Scientist: The target is the RNA-binding protein KhpA from Actinomycetota: MSEAPPGTLDDDREGAPEDDDLDDDLGNRIPGAAATAVLEYLVKALVDDPDAVELDVDEDRRGLRMQVRVGPGDMGRVIGRRGRLANAIRTVVRAAAVDDGVAVDVDFVD

The starting nanobody, numbered sequentially along its chain, is: EVQLVESGGGVVQPGGSLRLSCVASRIDDSLELMAWYRQTPGNQRDWLATIVSGGAAAYADSVKGRFTVSRDNAKNTVYLQMNSLRPEDTALYYCRDFVSPYWGQGTLVTVSS

A model of the two together, with the target as the first chain:
């Protein structure tokens, strides 16, 4: 009497998603939501024109790629002297992303 | 160069509250982005919360809902209100101006029954 170890009745859900990256982490279907919210919130709070802020986020198997655009005259407010504020923002966003279990790369683009 | 002095740490029972203060002086640059970190012995400093000069704040998931960062720009002071404290919150707490390369001495919080 061998043990029957097929216990794979519900190893995957079928029939819903087409994308092959549906392996969920534990209870967080949208990894990076916290990191995205932190990035958007901080940038909008630092600039003179929050409505001009645009955030483009691409997710792949390596993590999130985030591109931030700001209105005219606002890039200096986000980058800071010698880029120090931009680096600080990257550090905070990465810290938020650790809680989400995802790597992030943040670019400030003109 | 900016100097940051943390205070308000102490011993508190689980479930208790403390309010930490961080006073900035010798301000050479704007205090646009300020943060709180903590460190347990033998570990790296962990980010807890960040606040911008306008008052908007972001939190690490581990403290969200229990800790609140605020600031009083007239006093160049940043606060960390810590509620529902747990033994794992025992640490040395630091405030940081992200432009500054230096850390202060920190203030010790001990949560113990």

How does it sit on the target?

Colleague: It has no reliable placement. All structures and binding effects discussed here come from computational prediction, not laboratory measurement.

Scientist: How does a variant with D29I in CDR1 and A58M in CDR2 rank against this first incumbent?

Colleague: Below it, in the prediction. Both changes add hydrophobic surface, but neither design settles on the target, so contacts cannot explain the drop.

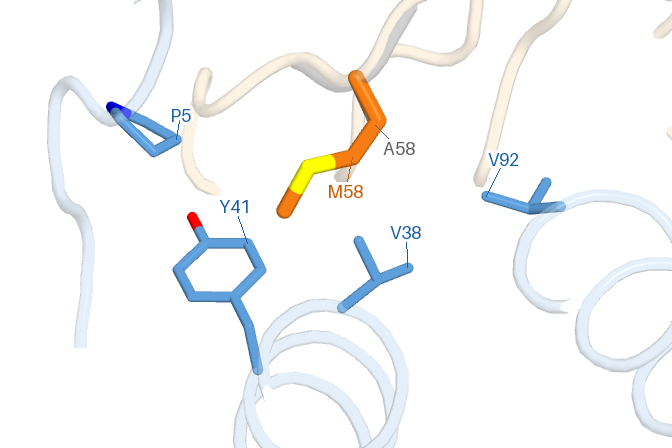
A58M near target P5, V38, Y41 and V92, with the old binder laid onto the new pose (old side chain gray, new orange, target blue). Dashes in these pictures mark polar contacts in a single prediction; the description keeps to bonds found in a majority of the models.

Scientist: Is D29E with V52F, in CDR2, predicted to bind better?

Colleague: No, worse. One lengthens an acidic side chain and the other adds an aromatic ring, again without dependable contacts to interpret.

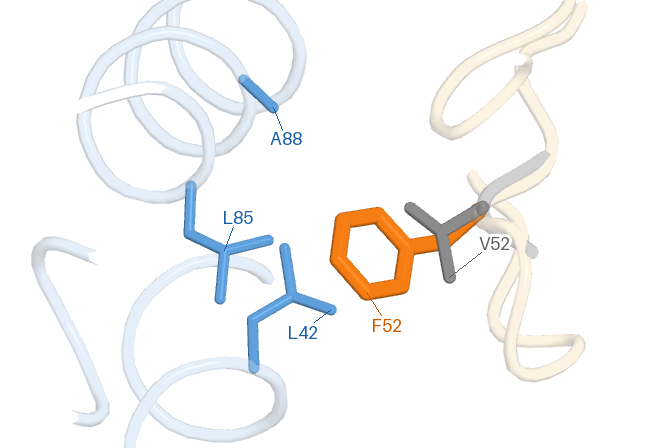
V52F near target L42, L85 and A88, with the old binder laid onto the new pose.

Scientist: Does A58V alone improve or worsen binding?

Colleague: It improves predicted binding and becomes the incumbent. The nanobody now has a defined pose, with V58 against target V38, Y41 and L42. Valine's two extra methyl groups probably fit this hydrophobic helix face.

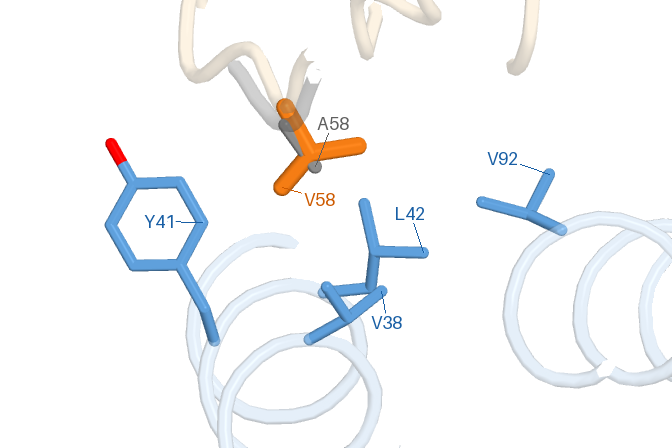
A58V beside target V38, Y41, L42 and V92.

Scientist: Keeping V58, do A57L in CDR2 and P101V in CDR3 favour binding?

Colleague: They strongly disfavour it, as modelled. Binder A57 only grazes target Y41 and binder P101 has no lasting contact, yet the pose becomes uncertain. Those contacts don't explain so large a loss.

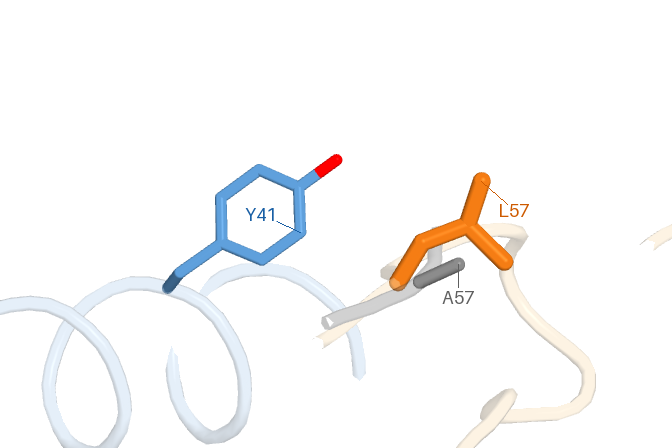
A57L near target Y41, laid onto the earlier pose.

Scientist: How does V52T with F98R, in CDR3, look?

Colleague: Poor; predicted binding deteriorates. In the incumbent, V52 rests on target L46, and F98 on target A88, T91 and V92. Putting a hydroxyl and a charge against these largely nonpolar patches may explain why the variant loses its placement.

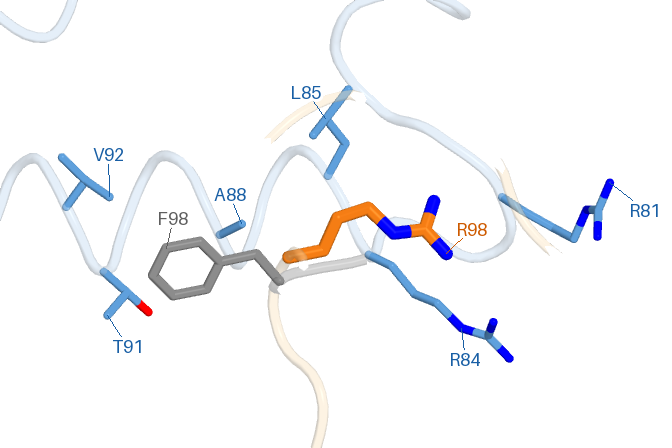
F98R with target R81, R84, L85, A88, T91 and V92.

Scientist: Where does A57Y with S100K, in CDR3, rank?

Colleague: Far below the incumbent in predicted binding, with no clear pose. A ring replaces the methyl beside target Y41, and a positive charge replaces a serine with no regular partner. Either could be responsible.

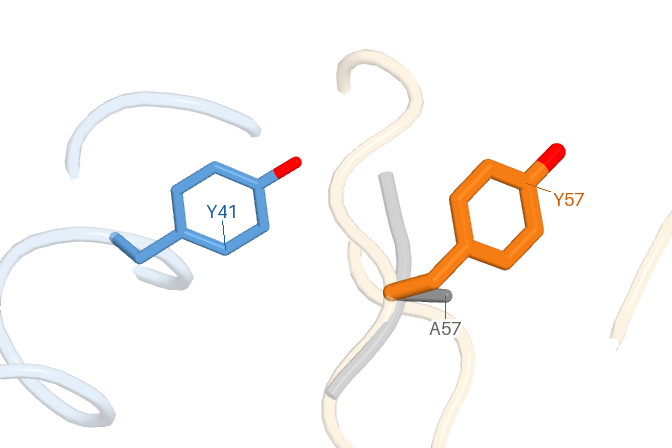
A57Y near target Y41, laid onto the earlier pose.

Scientist: Is V52Y with P101Q expected to bind better?

Colleague: No, much worse, and the placement becomes unreliable. Tyrosine may be too bulky where valine meets target L46, though replacing proline could also loosen CDR3.

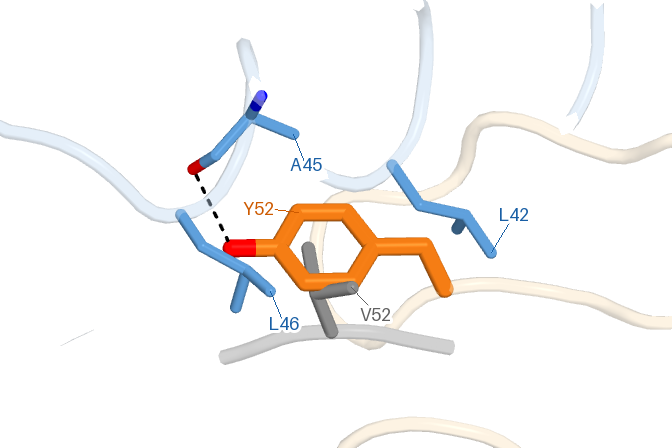
V52Y beside target L42, A45 and L46.

Scientist: Do V52P and A56G, both in CDR2, improve or worsen binding?

Colleague: They worsen it in the prediction, leaving no settled pose. The original side chains lie against target L46 and Y41, respectively. Proline constrains the backbone and glycine removes a contacting methyl, so either might disturb the fit.

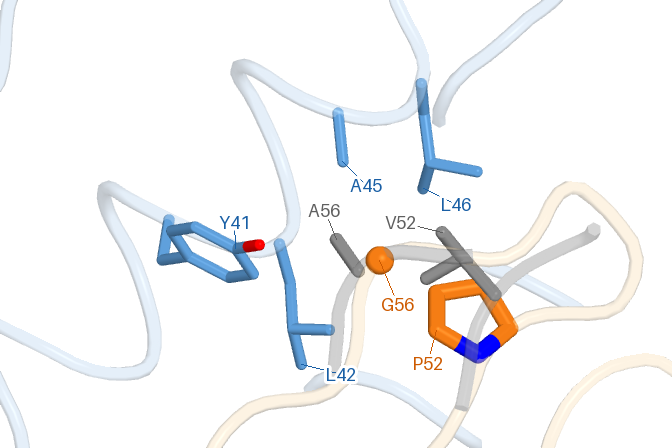
V52P and A56G with target Y41, L42, A45 and L46.

Scientist: Does V58M with S100W favour binding?

Colleague: It is predicted to disfavour it. Valine's packing against target V38, Y41 and L42 gives way to an uncertain pose. Flexible methionine may fit less neatly, but both variants containing it carry a second change.

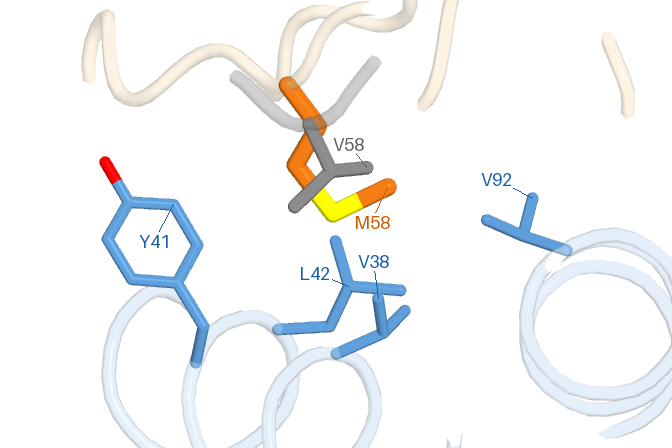
V58M beside target V38, Y41, L42 and V92.

Scientist: How does A57P alone look?

Colleague: Very poor; modelled binding falls sharply and the pose is undefined. Proline's rigid backbone may be awkward in this particular sequence, but alanine's faint contact with target Y41 offers little explanation.

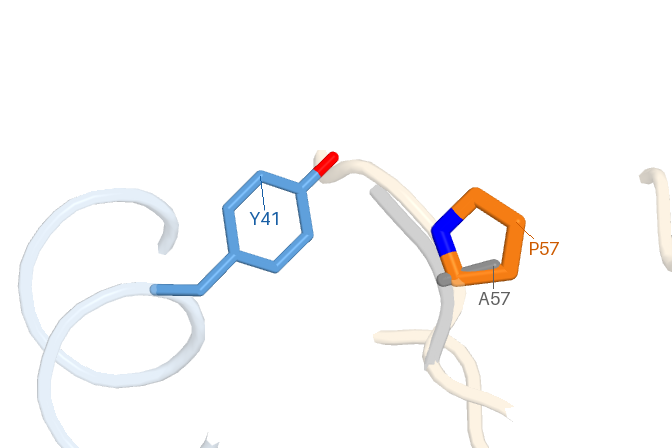
A57P near target Y41, laid onto the earlier pose.

Scientist: How does the CDR1 pair D29P and L33R rank?

Colleague: Far below the incumbent, by prediction. Binder D29 forms a salt bridge with target R81, while binder L33 nestles against target L85, A88 and I89. Removing the acid and charging a hydrophobic contact could each explain the loss of a clear pose.

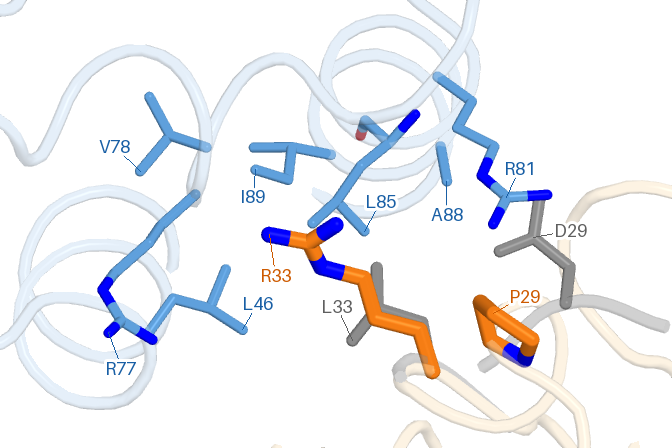
L33R and D29P with target L46, R77, V78, R81, L85, A88 and I89, laid onto the earlier pose.

Scientist: Is V52A alone predicted to bind better?

Colleague: No, far worse, with no dependable placement. Alanine is probably too short to replace valine against target L46. With the other variants here, that suggests a need for valine's size and nonpolar shape.

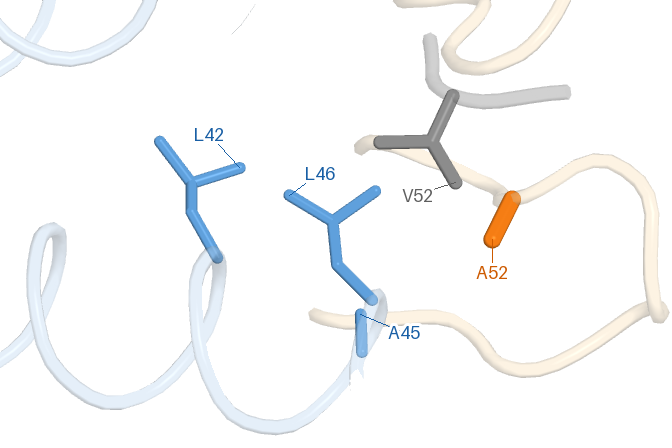
V52A beside target L42, A45 and L46.

Scientist: Does L33I improve or worsen binding?

Colleague: It greatly worsens predicted binding, and the pose becomes doubtful. Isoleucine matches leucine in size but branches nearer the backbone, so the fit against target L85, A88 and I89 seems to depend on shape.

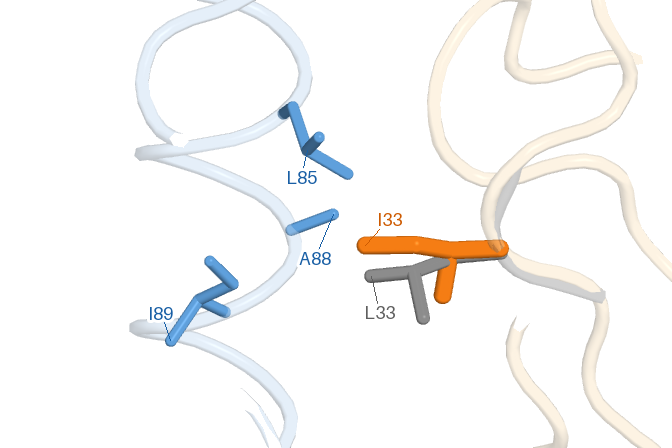
L33I near target L85, A88 and I89, laid onto the earlier pose.

Scientist: Does F98G with S100V favour or disfavour binding?

Colleague: Neither, the prediction suggests, so the incumbent stays. Phenylalanine covers target A88, T91 and V92, whereas glycine just brushes A88. Binder position 100 still lacks a steady partner. The backbone of binder A57 gains a hydrogen bond to target Y41, which may offset the lost packing.

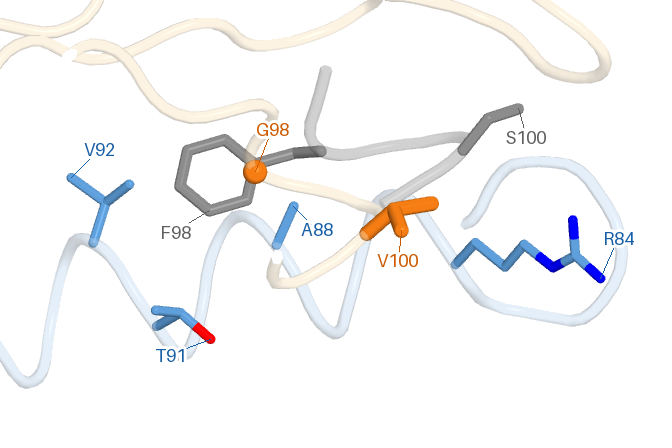
F98G and S100V with target R84, A88, T91 and V92.

Scientist: How does A57I alone look?

Colleague: Poor; predicted binding weakens, so it is not kept. Alanine's light touch on target Y41 gives way to an uncertain pose, and the contacts don't show why.

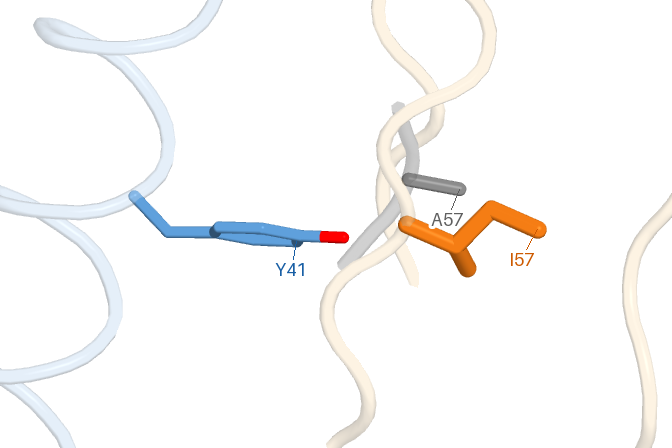
A57I beside target Y41.

Scientist: Where does G54N, in CDR2, with F98I rank against the incumbent?

Colleague: Far above it in predicted binding, so both changes are carried forward with A58V. Where glycine has no lasting contact, binder N54 hydrogen-bonds to the backbone of target A45. Binder I98 keeps the packing against target A88 and T91, though not V92. The new bond may anchor CDR2, but neither change is isolated.

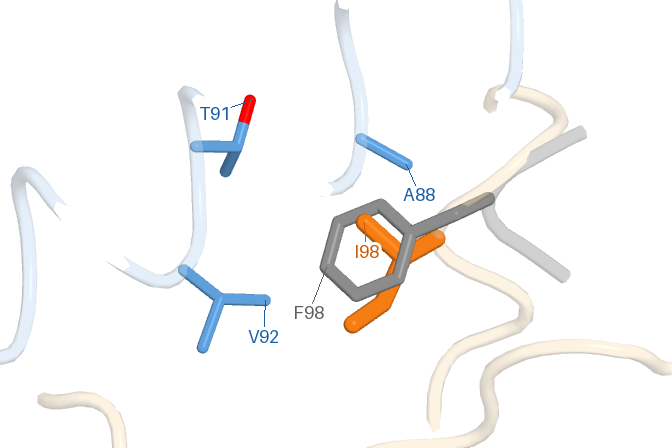
F98I beside target A88, T91 and V92.

Scientist: On that incumbent, is A57P with P101D predicted to bind better?

Colleague: Yes, and both are kept. Binder P57 grazes target Y41 just as alanine does, and binder position 101 still has no steady contact, so contacts don't explain the gain. Since A57P alone fares badly earlier, its effect may depend on P101D, G54N or F98I.

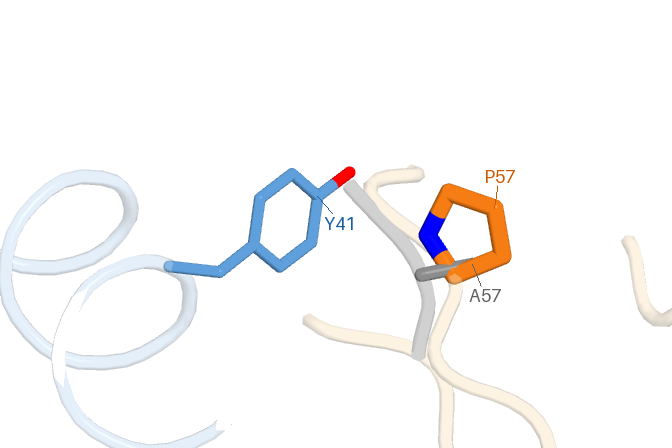
A57P beside target Y41.

Scientist: Which design is best overall?

Colleague: The one with G54N, A57P, A58V, F98I and P101D, which has a confident interface and is predicted to bind far better than the start: EVQLVESGGGVVQPGGSLRLSCVASRIDDSLELMAWYRQTPGNQRDWLATIVSNGAPVYADSVKGRFTVSRDNAKNTVYLQMNSLRPEDTALYYCRDIVSDYWGQGTLVTVSS

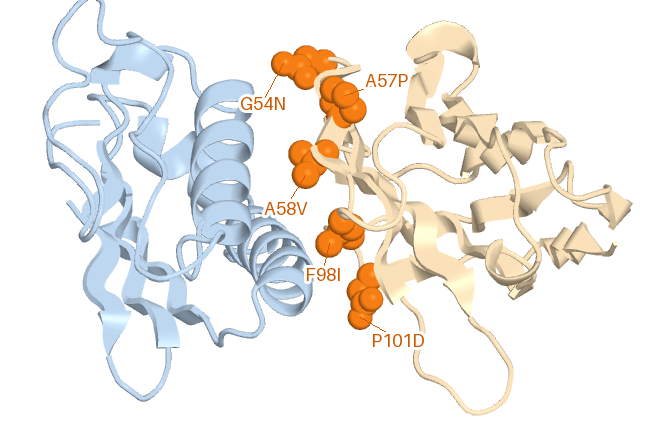
The final complex, with the target pale blue, the binder pale orange and side chains that differ from the start as orange spheres.

Scientist: What does this target want from a binder?

Colleague: The predictions favour closely fitted nonpolar side chains on two helical stretches. On one, binder V58 meets target V38, Y41 and L42, binder V52 meets target A45 and L46, and binder A56 meets target Y41. On the other, binder L33 covers target L85, A88 and I89, binder I98 covers target A88 and T91, and binder V99 covers target R84 and L85. Framework W47 and T50 add packing around target V92.

Polar groups complete the modelled interface. Binder D29 pairs with target R81, binder N54 bonds to the backbone of target A45, and binder E32 lies against target L46 and L85. Binder D61 makes a backbone hydrogen bond to target D99, despite their like charges.

The predictions favour keeping valine at binder positions 52 and 58 and leucine at 33, while 98 is more tolerant. They argue against shrinking 52 or moving the branch at 33 and, less certainly, against aromatic or polar residues at 52, methionine at 58 and arginine at 33 or 98. At 57 they disfavour bulky side chains and support proline only alongside the other final changes.